Antibody changes against a bacterial J domain-containing protein

The target is a bacterial J domain-containing protein: MRTFDEISAARRVLDLPVTATMREIKSQYRRLLAKWHPDRCSGADQQECAARTREIIAAYKVISRYCSEYEYSFAEDVAQRHLTPEEWWLRRFGNAPMWRDDNGTEE

The starting antibody Fv, numbered sequentially along each chain, is: VH: EVQLVESGGGLVQPDGSLRLSCAVSGYSITGIYAWNWIRQAPGKGLEWVASVYFDGDTSYNPSVKGRITISRDDSKNTFYLQMNSLRAEDTAVYYCARVDLSLGGGALDVWGQGTLVTVSS VL: DIQLTQSPSSLSASVGDRVTITCRASQSLSSLFSGSVNWYQQKPGKAPKLLIYAASILQSGVPSRFSGSGSGTDFTLTISSLQPEDFATYYCQQEYLDRITFGQGTKVEIK

Structure prediction before any mutation:
Amino acid sequence: MRTFDEISAARRVLDLPVTATMREIKSQYRRLLAKWHPDRCSGADQQECAARTREIIAAYKVISRYCSEYEYSFAEDVAQRHLTPEEWWLRRFGNAPMWRDDNGTEE
Amino acid sequence: EVQLVESGGGLVQPDGSLRLSCAVSGYSITGIYAWNWIRQAPGKGLEWVASVYFDGDTSYNPSVKGRITISRDDSKNTFYLQMNSLRAEDTAVYYCARVDLSLGGGALDVWGQGTLVTVSS
Amino acid sequence: DIQLTQSPSSLSASVGDRVTITCRASQSLSSLFSGSVNWYQQKPGKAPKLLIYAASILQSGVPSRFSGSGSGTDFTLTISSLQPEDFATYYCQQEYLDRITFGQGTKVEIK
């Protein structure tokens, strides 16, 4: 990964939100390529379509390299960041009495 | 004009194998599209089976994963469905169909006429 | 996976009636990565035919009495004045992240 600016520029070319799964990234890439396909562009638009296609391919290469070189953590704290609301609630409050009406509660 | 023609259907015994073909004419299978198999059991609705994309990636319905393989042969402008370990519930008309990725929503804009696969005991 | 539920499963209507079929998605289809709903007509013994794509856009060659609307989880196919050739089964369909699902179908009988 070279710079945030390069990744951010590629993300914008692909019209991606600031977070996306690899499946979402690939889905958007295919959609954009299909939109700018030569079969969709004729006459005066051919040069624009070719330029956009090259830009989309280049952006996807940047994003794909970022994703493939990303170091995943298998530490316990990463798993905890993906807790369901119920799991998160249980961890924070599961060891204390919580059902006190009228005098505050908890927890 | 783009046309899709299925072939290779027929009667097969349980646990048998069958290979369906979809011949594409009027457009190159390597173009920016996805190529699909959709099936319909007698009296039932439509069920997506598998897709192969222009970039070679594939996707499968979980209900058929491990028994069914989609593939393509660009030199013949044809894509295939290899079905193994066939069961009675695989009895259906199998359609090939094209998704135009640019339309949004995965619209299946061109369909073949279907080929019948019957799995009998 | 996103599941599509159509209502009703079947209906009977007279020529000239306005017919409405609904399709509900198990989660919203309004994100950048989700497609919208597409609608198909299938006559007995025939392959399905695309009628409406992107929820509301009429496919070329489809009569203007067909229309589609909706967003999010709720989508509708409307036939403004039912014709004898419109008896068929209608399906909604969507694609999300390389997986395609169909509604269970709505059979329209003309009476």

Every structure and binding outcome here is a computational prediction, not a measurement.

The first candidate makes the change light Asp98Glu, at a CDR-L3 residue salt-bridged to target Arg30. The thing to know is that it leaves the predicted interaction about the same. Glutamate keeps the bridge, so its extra length seems to add nothing.

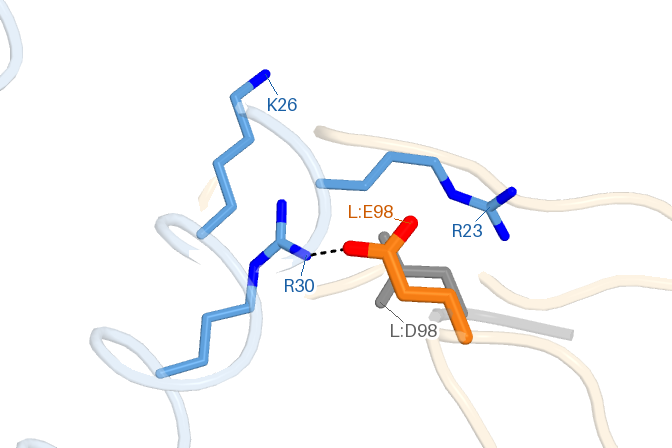
Light Asp98Glu with target Arg23, Lys26 and Arg30, showing the old side chain in gray, the new in orange and the target in blue. The close-ups each come from a single predicted structure, whose polar contacts are dashed; only those that persist from model to model count as bonds in the text.

Heavy Leu101Phe replaces a CDR-H3 leucine that only grazes target Arg30, Arg31 and Ala34. It leaves predicted binding essentially unchanged. The ring settles against Ala34, apparently too small a gain to matter.

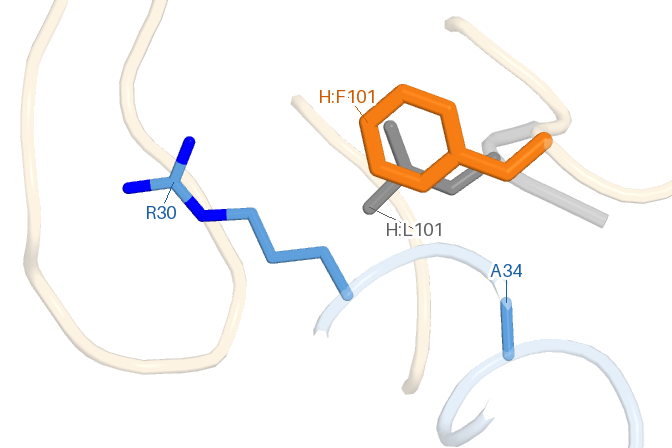
Heavy Leu101Phe with target Arg30 and Ala34.

Next come heavy Ser102Ala and light Phe33Trp. The CDR-H3 serine touches target Ala34 and hydrogen-bonds to Arg40, while the CDR-L1 phenylalanine lies against target Leu16, Pro17 and Glu24. Applied to this binder, the pair is predicted to be neutral. Alanine keeps the packing but loses the hydrogen bond. Tryptophan adds contact with target Ala20, a hydrogen bond to Glu24 and a backbone one with Arg31. The effects may cancel, or both may be small.

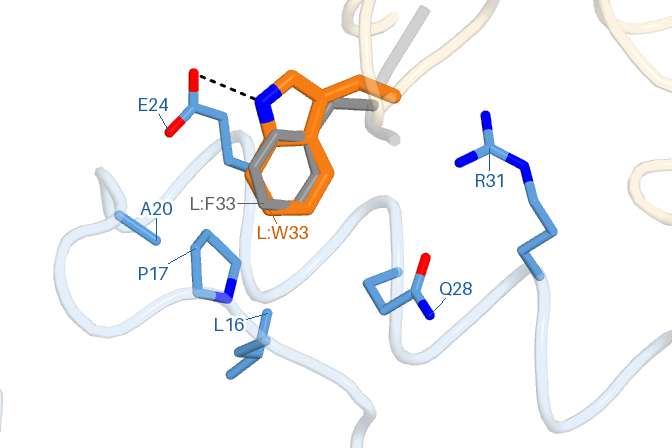
Light Phe33Trp with target Leu16, Pro17, Ala20, Glu24, Gln28 and Arg31.

Heavy Ser102Asp revisits that serine, together with light Leu32Ser, where the leucine rests on target Pro17. Were the binder to take on both, the predicted result would be no real change. Aspartate touches target Lys35 and salt-bridges to Arg40, while the new serine leaves Pro17 and just brushes Gln28. A better charge match may be offsetting lost hydrophobic contact.

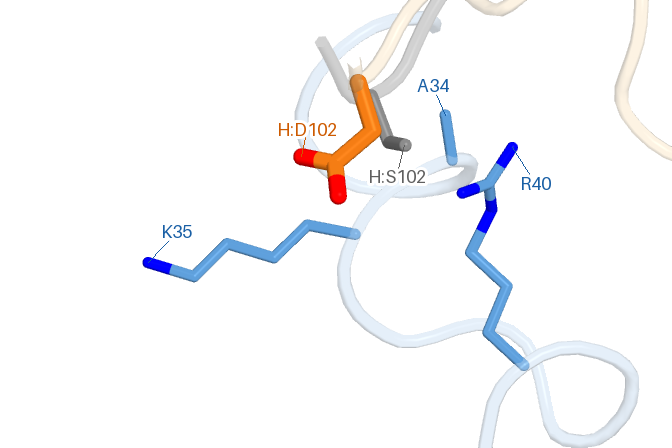
Heavy Ser102Asp with target Ala34, Lys35 and Arg40.

Heavy Leu101Glu and heavy Gly104Ser alter two CDR-H3 residues that both skim target Arg31. This variant is predicted to bind worse. It has no reliable pose, so contacts cannot explain why. Position 101 may prefer a hydrophobic side chain, or the loop may need glycine's flexibility.

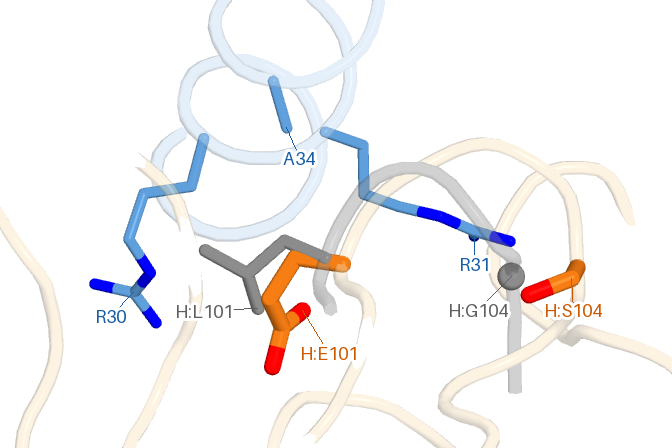
Heavy Leu101Glu and Gly104Ser with target Arg30, Arg31 and Ala34.

The next candidate combines heavy Ile32Asn, Tyr53Phe and Asp57Arg. In CDR-H1, Ile32 contacts target Ala34 and His37. In CDR-H2, Tyr53 leans on target Arg30, and Asp57 bridges to Lys26 and Arg30. One would expect this variant to bind far more weakly than the best design so far, still the starting one. It cannot be placed with confidence. The charge reversal is my main suspect, since it would turn two salt bridges into repulsion, but nothing isolates it.

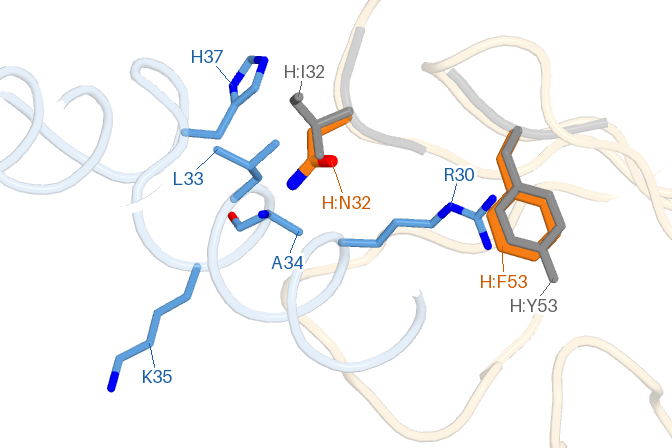
Heavy Ile32Asn and Tyr53Phe, laid onto the earlier design's pose, with target Arg30, Leu33, Ala34, Lys35 and His37.

Heavy Ile32Pro and heavy Ser102Val change two neighbors of target Ala34. With them comes light Leu97Ile, at a CDR-L3 residue that touches target Arg23 and Glu24 and makes a backbone hydrogen bond with Arg23. Together they strengthen the predicted interaction, and all three carry forward.

Proline keeps target Ala34 and His37, reaches Asp39 and Arg40, and gains a backbone hydrogen bond with Arg40. Valine gives up serine's hydrogen bond but adds target Lys35, while isoleucine keeps its packing without the backbone bond. Heavy Phe54 and Leu101 also close onto target Ala34, and light Asp98 switches from target Arg30 to Arg23. A snugger nonpolar fit around Ala34 plausibly explains the gain, though no single change can claim it.

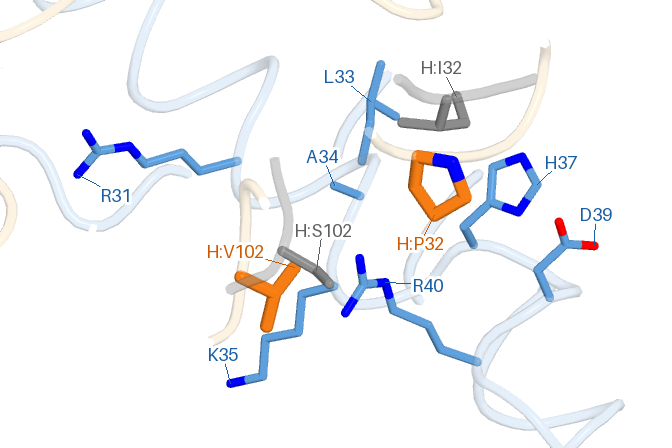
Heavy Ile32Pro and Ser102Val with target Arg31, Leu33, Ala34, Lys35, His37, Asp39 and Arg40.

Heavy Tyr27Glu, heavy Pro32Glu and light Phe33Arg follow. The CDR-H1 tyrosine hydrogen-bonds to target Asp39, the proline spans the Ala34 to Arg40 patch, and the phenylalanine covers Leu16, Pro17 and Glu24. The trio greatly weakens predicted binding, and no dependable pose emerges. Two acids near target Asp39 and an arginine on a hydrophobic patch are all plausible liabilities.

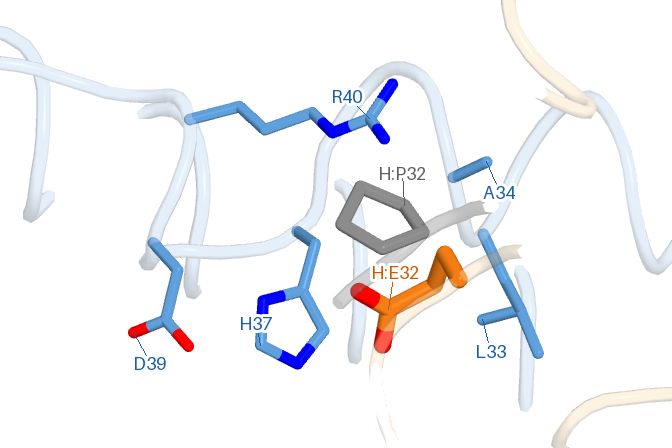
Heavy Pro32Glu with target Leu33, Ala34, His37, Asp39 and Arg40.

Heavy Tyr53Phe now appears alone, removing the hydroxyl from the ring against target Arg30. Applied to the best design so far, it is predicted to be neutral. The ring stays on Arg30, light Asp98 returns there from Arg23, and light Ile97 regains the backbone bond with target Arg23. The hydroxyl looks dispensable, which points to Ile32Asn or Asp57Arg in the earlier heavy-chain triple.

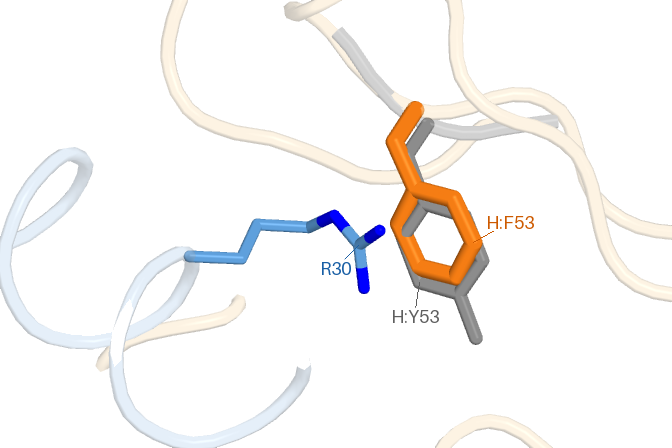
Heavy Tyr53Phe with target Arg30.

Light Glu95Asp shortens a CDR-L3 acid salt-bridged to target Arg31. Were the binder to take it on, the predicted result would be improved binding, so it carries forward. Aspartate keeps the bridge, and both it and heavy Gly105 gain backbone hydrogen bonds with target Arg31. Light Phe33 reaches target Gln28, and light Asp98 trades its bridge to target Arg23 for a hydrogen bond to Ser27. The shorter acid probably draws Arg31 closer to both CDR3 loops.

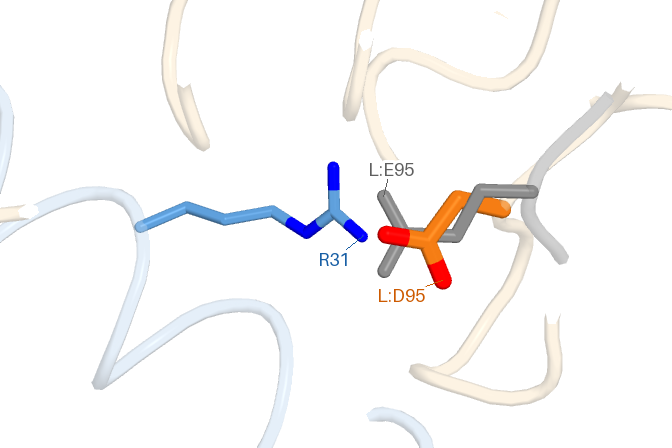
Light Glu95Asp with target Arg31.

Heavy Val102Thr puts a hydroxyl on the side chain lying against target Ala34, Lys35 and Arg40. The variant is predicted to bind about the same, so valine stays. Threonine keeps the first two contacts and hydrogen-bonds to Arg40, as does the backbone of heavy Pro32. However, heavy Leu101 and light Asp98 lose hydrogen bonds with target Arg31 and Ser27, respectively. It looks like an even trade.

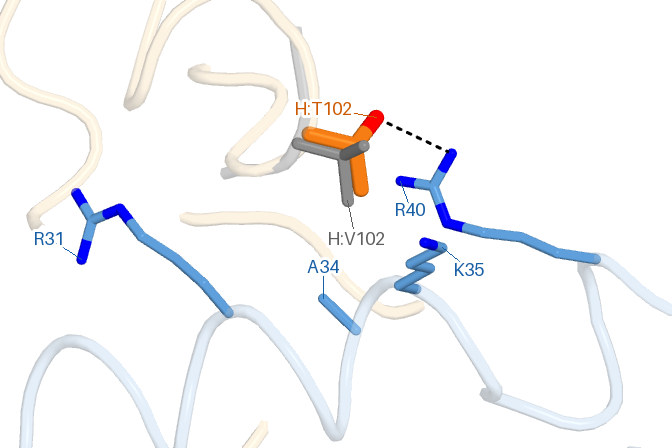
Heavy Val102Thr with target Arg31, Ala34, Lys35 and Arg40.

Light Gly35Ser changes a CDR-L1 residue with no consistent target contact. It comes with light Asp98Gln, whose aspartate now hydrogen-bonds to target Ser27 and bridges to Arg30 and Arg31. One would expect this variant to bind more tightly than the best design so far, and both changes carry forward.

Glutamine hydrogen-bonds to target Arg30 and the backbone of Ser27, while the new serine stays off the target. Heavy Pro32 recovers its backbone bond with target Arg40, but heavy Leu101, heavy Gly105 and light Asp95 lose theirs with target Arg31. These contacts do not readily explain the gain. Glutamine may ease crowding among the binder's acids, or serine may steady its loop.

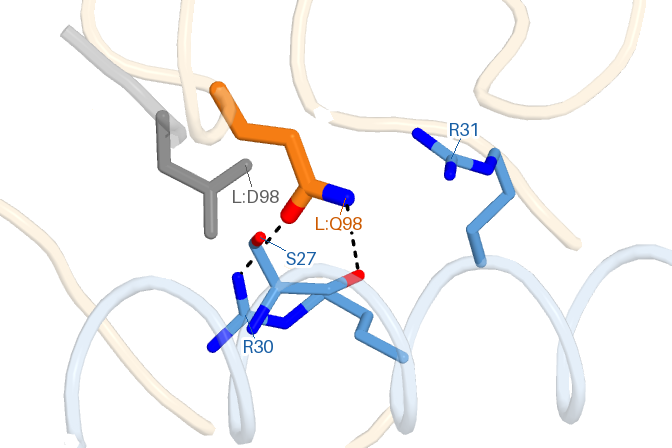
Light Asp98Gln with target Ser27, Arg30 and Arg31.

Heavy Asp55Gly and heavy Asp100Gly remove acids that bridge to target Arg30 from CDR-H2 and to target Arg40 from CDR-H3. The thing to know is that they sharply weaken the predicted interaction. No trustworthy pose remains. At least one bridge is probably an anchor, although two new glycines could also loosen the loops.

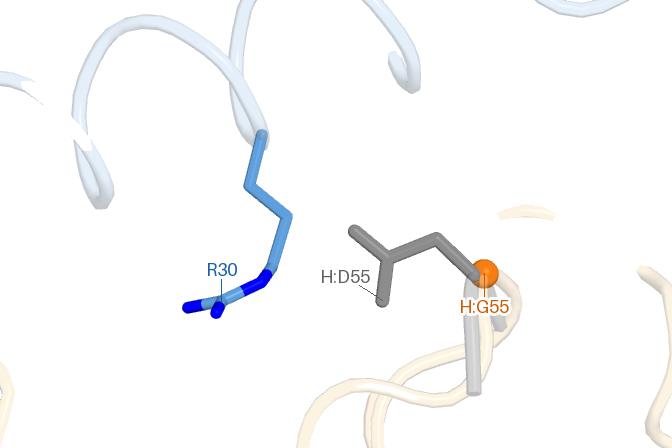
Heavy Asp55Gly, laid onto the earlier design's pose, with target Arg30.

Heavy Tyr53Val and heavy Leu101Gly shrink two side chains that press against target Arg30, the leucine also touching Ala34. The pair weakens predicted binding severely, and the placement becomes uncertain. Phenylalanine is tolerated at either position, so lost bulk around Arg30 is a reasonable guess.

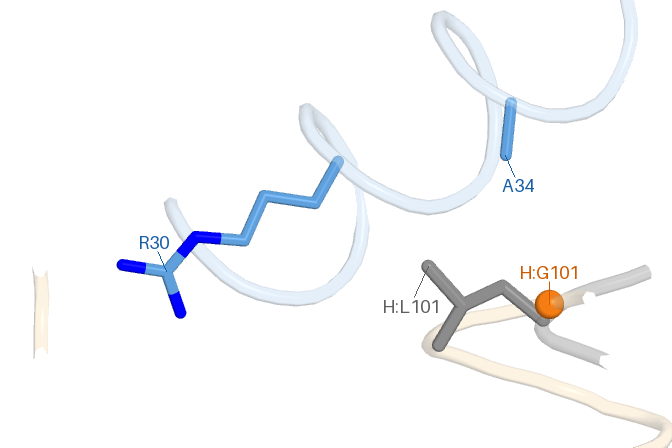
Heavy Leu101Gly with target Arg30 and Ala34.

Heavy Asp100Trp and heavy Val102Asp replace the acid bridged to target Arg40 and the valine beside it. Applied to this binder, they are predicted to be strongly detrimental. Tryptophan merely lies against Arg40, while the new aspartate takes over the bridge and touches Lys35 but leaves Ala34. Heavy Phe54, light Phe33 and light Tyr96 also lose contact with target Ala34, Leu16 and Glu24, respectively. Aspartate at 102 was tolerated earlier, with Asp100 present, so the tryptophan is the likelier cause.

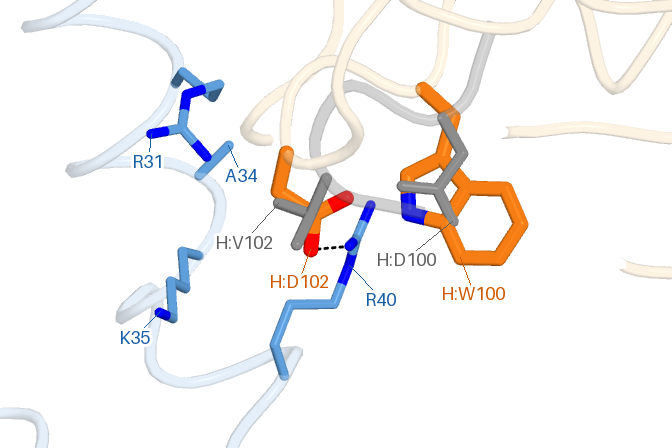
Heavy Val102Asp and Asp100Trp with target Arg31, Ala34, Lys35 and Arg40.

The best design overall carries heavy Ile32Pro and Ser102Val with light Gly35Ser, Glu95Asp, Leu97Ile and Asp98Gln. It is predicted to bind far better than the starting antibody, with moderate confidence in the modelled interface.

Its sequence is: VH: EVQLVESGGGLVQPDGSLRLSCAVSGYSITGPYAWNWIRQAPGKGLEWVASVYFDGDTSYNPSVKGRITISRDDSKNTFYLQMNSLRAEDTAVYYCARVDLVLGGGALDVWGQGTLVTVSS VL: DIQLTQSPSSLSASVGDRVTITCRASQSLSSLFSSSVNWYQQKPGKAPKLLIYAASILQSGVPSRFSGSGSGTDFTLTISSLQPEDFATYYCQQDYIQRITFGQGTKVEIK

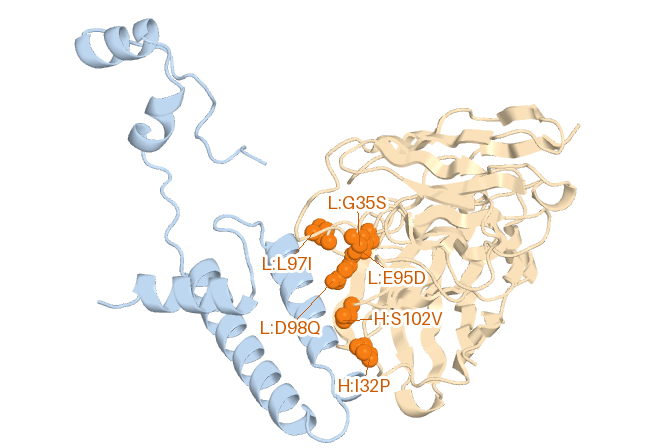
The final complex, with the target pale blue, the binder pale orange and side chains that differ from the start as orange spheres.

Against this basic, largely helical surface, the predictions favor well-placed acids: heavy Asp55 and Asp57 for target Arg30 and Lys26, heavy Asp100 for target Arg40, and the shorter aspartate at light 95 near target Arg31. Acid is not needed everywhere, since neutral glutamine serves at light 98.

They also favor close nonpolar contact, with an aromatic ring at heavy 53 and a bulky hydrophobe at heavy 101 against target Arg30, heavy Pro32 and Phe54 around target Ala34 and His37, and an aromatic at light 33 over target Leu16 and Pro17. Heavy 102 accepts several small side chains. The things to avoid, all inferred from combined changes, are removing or reversing the heavy-chain acids, stripping bulk from around Arg30, and putting charges at the nonpolar contacts.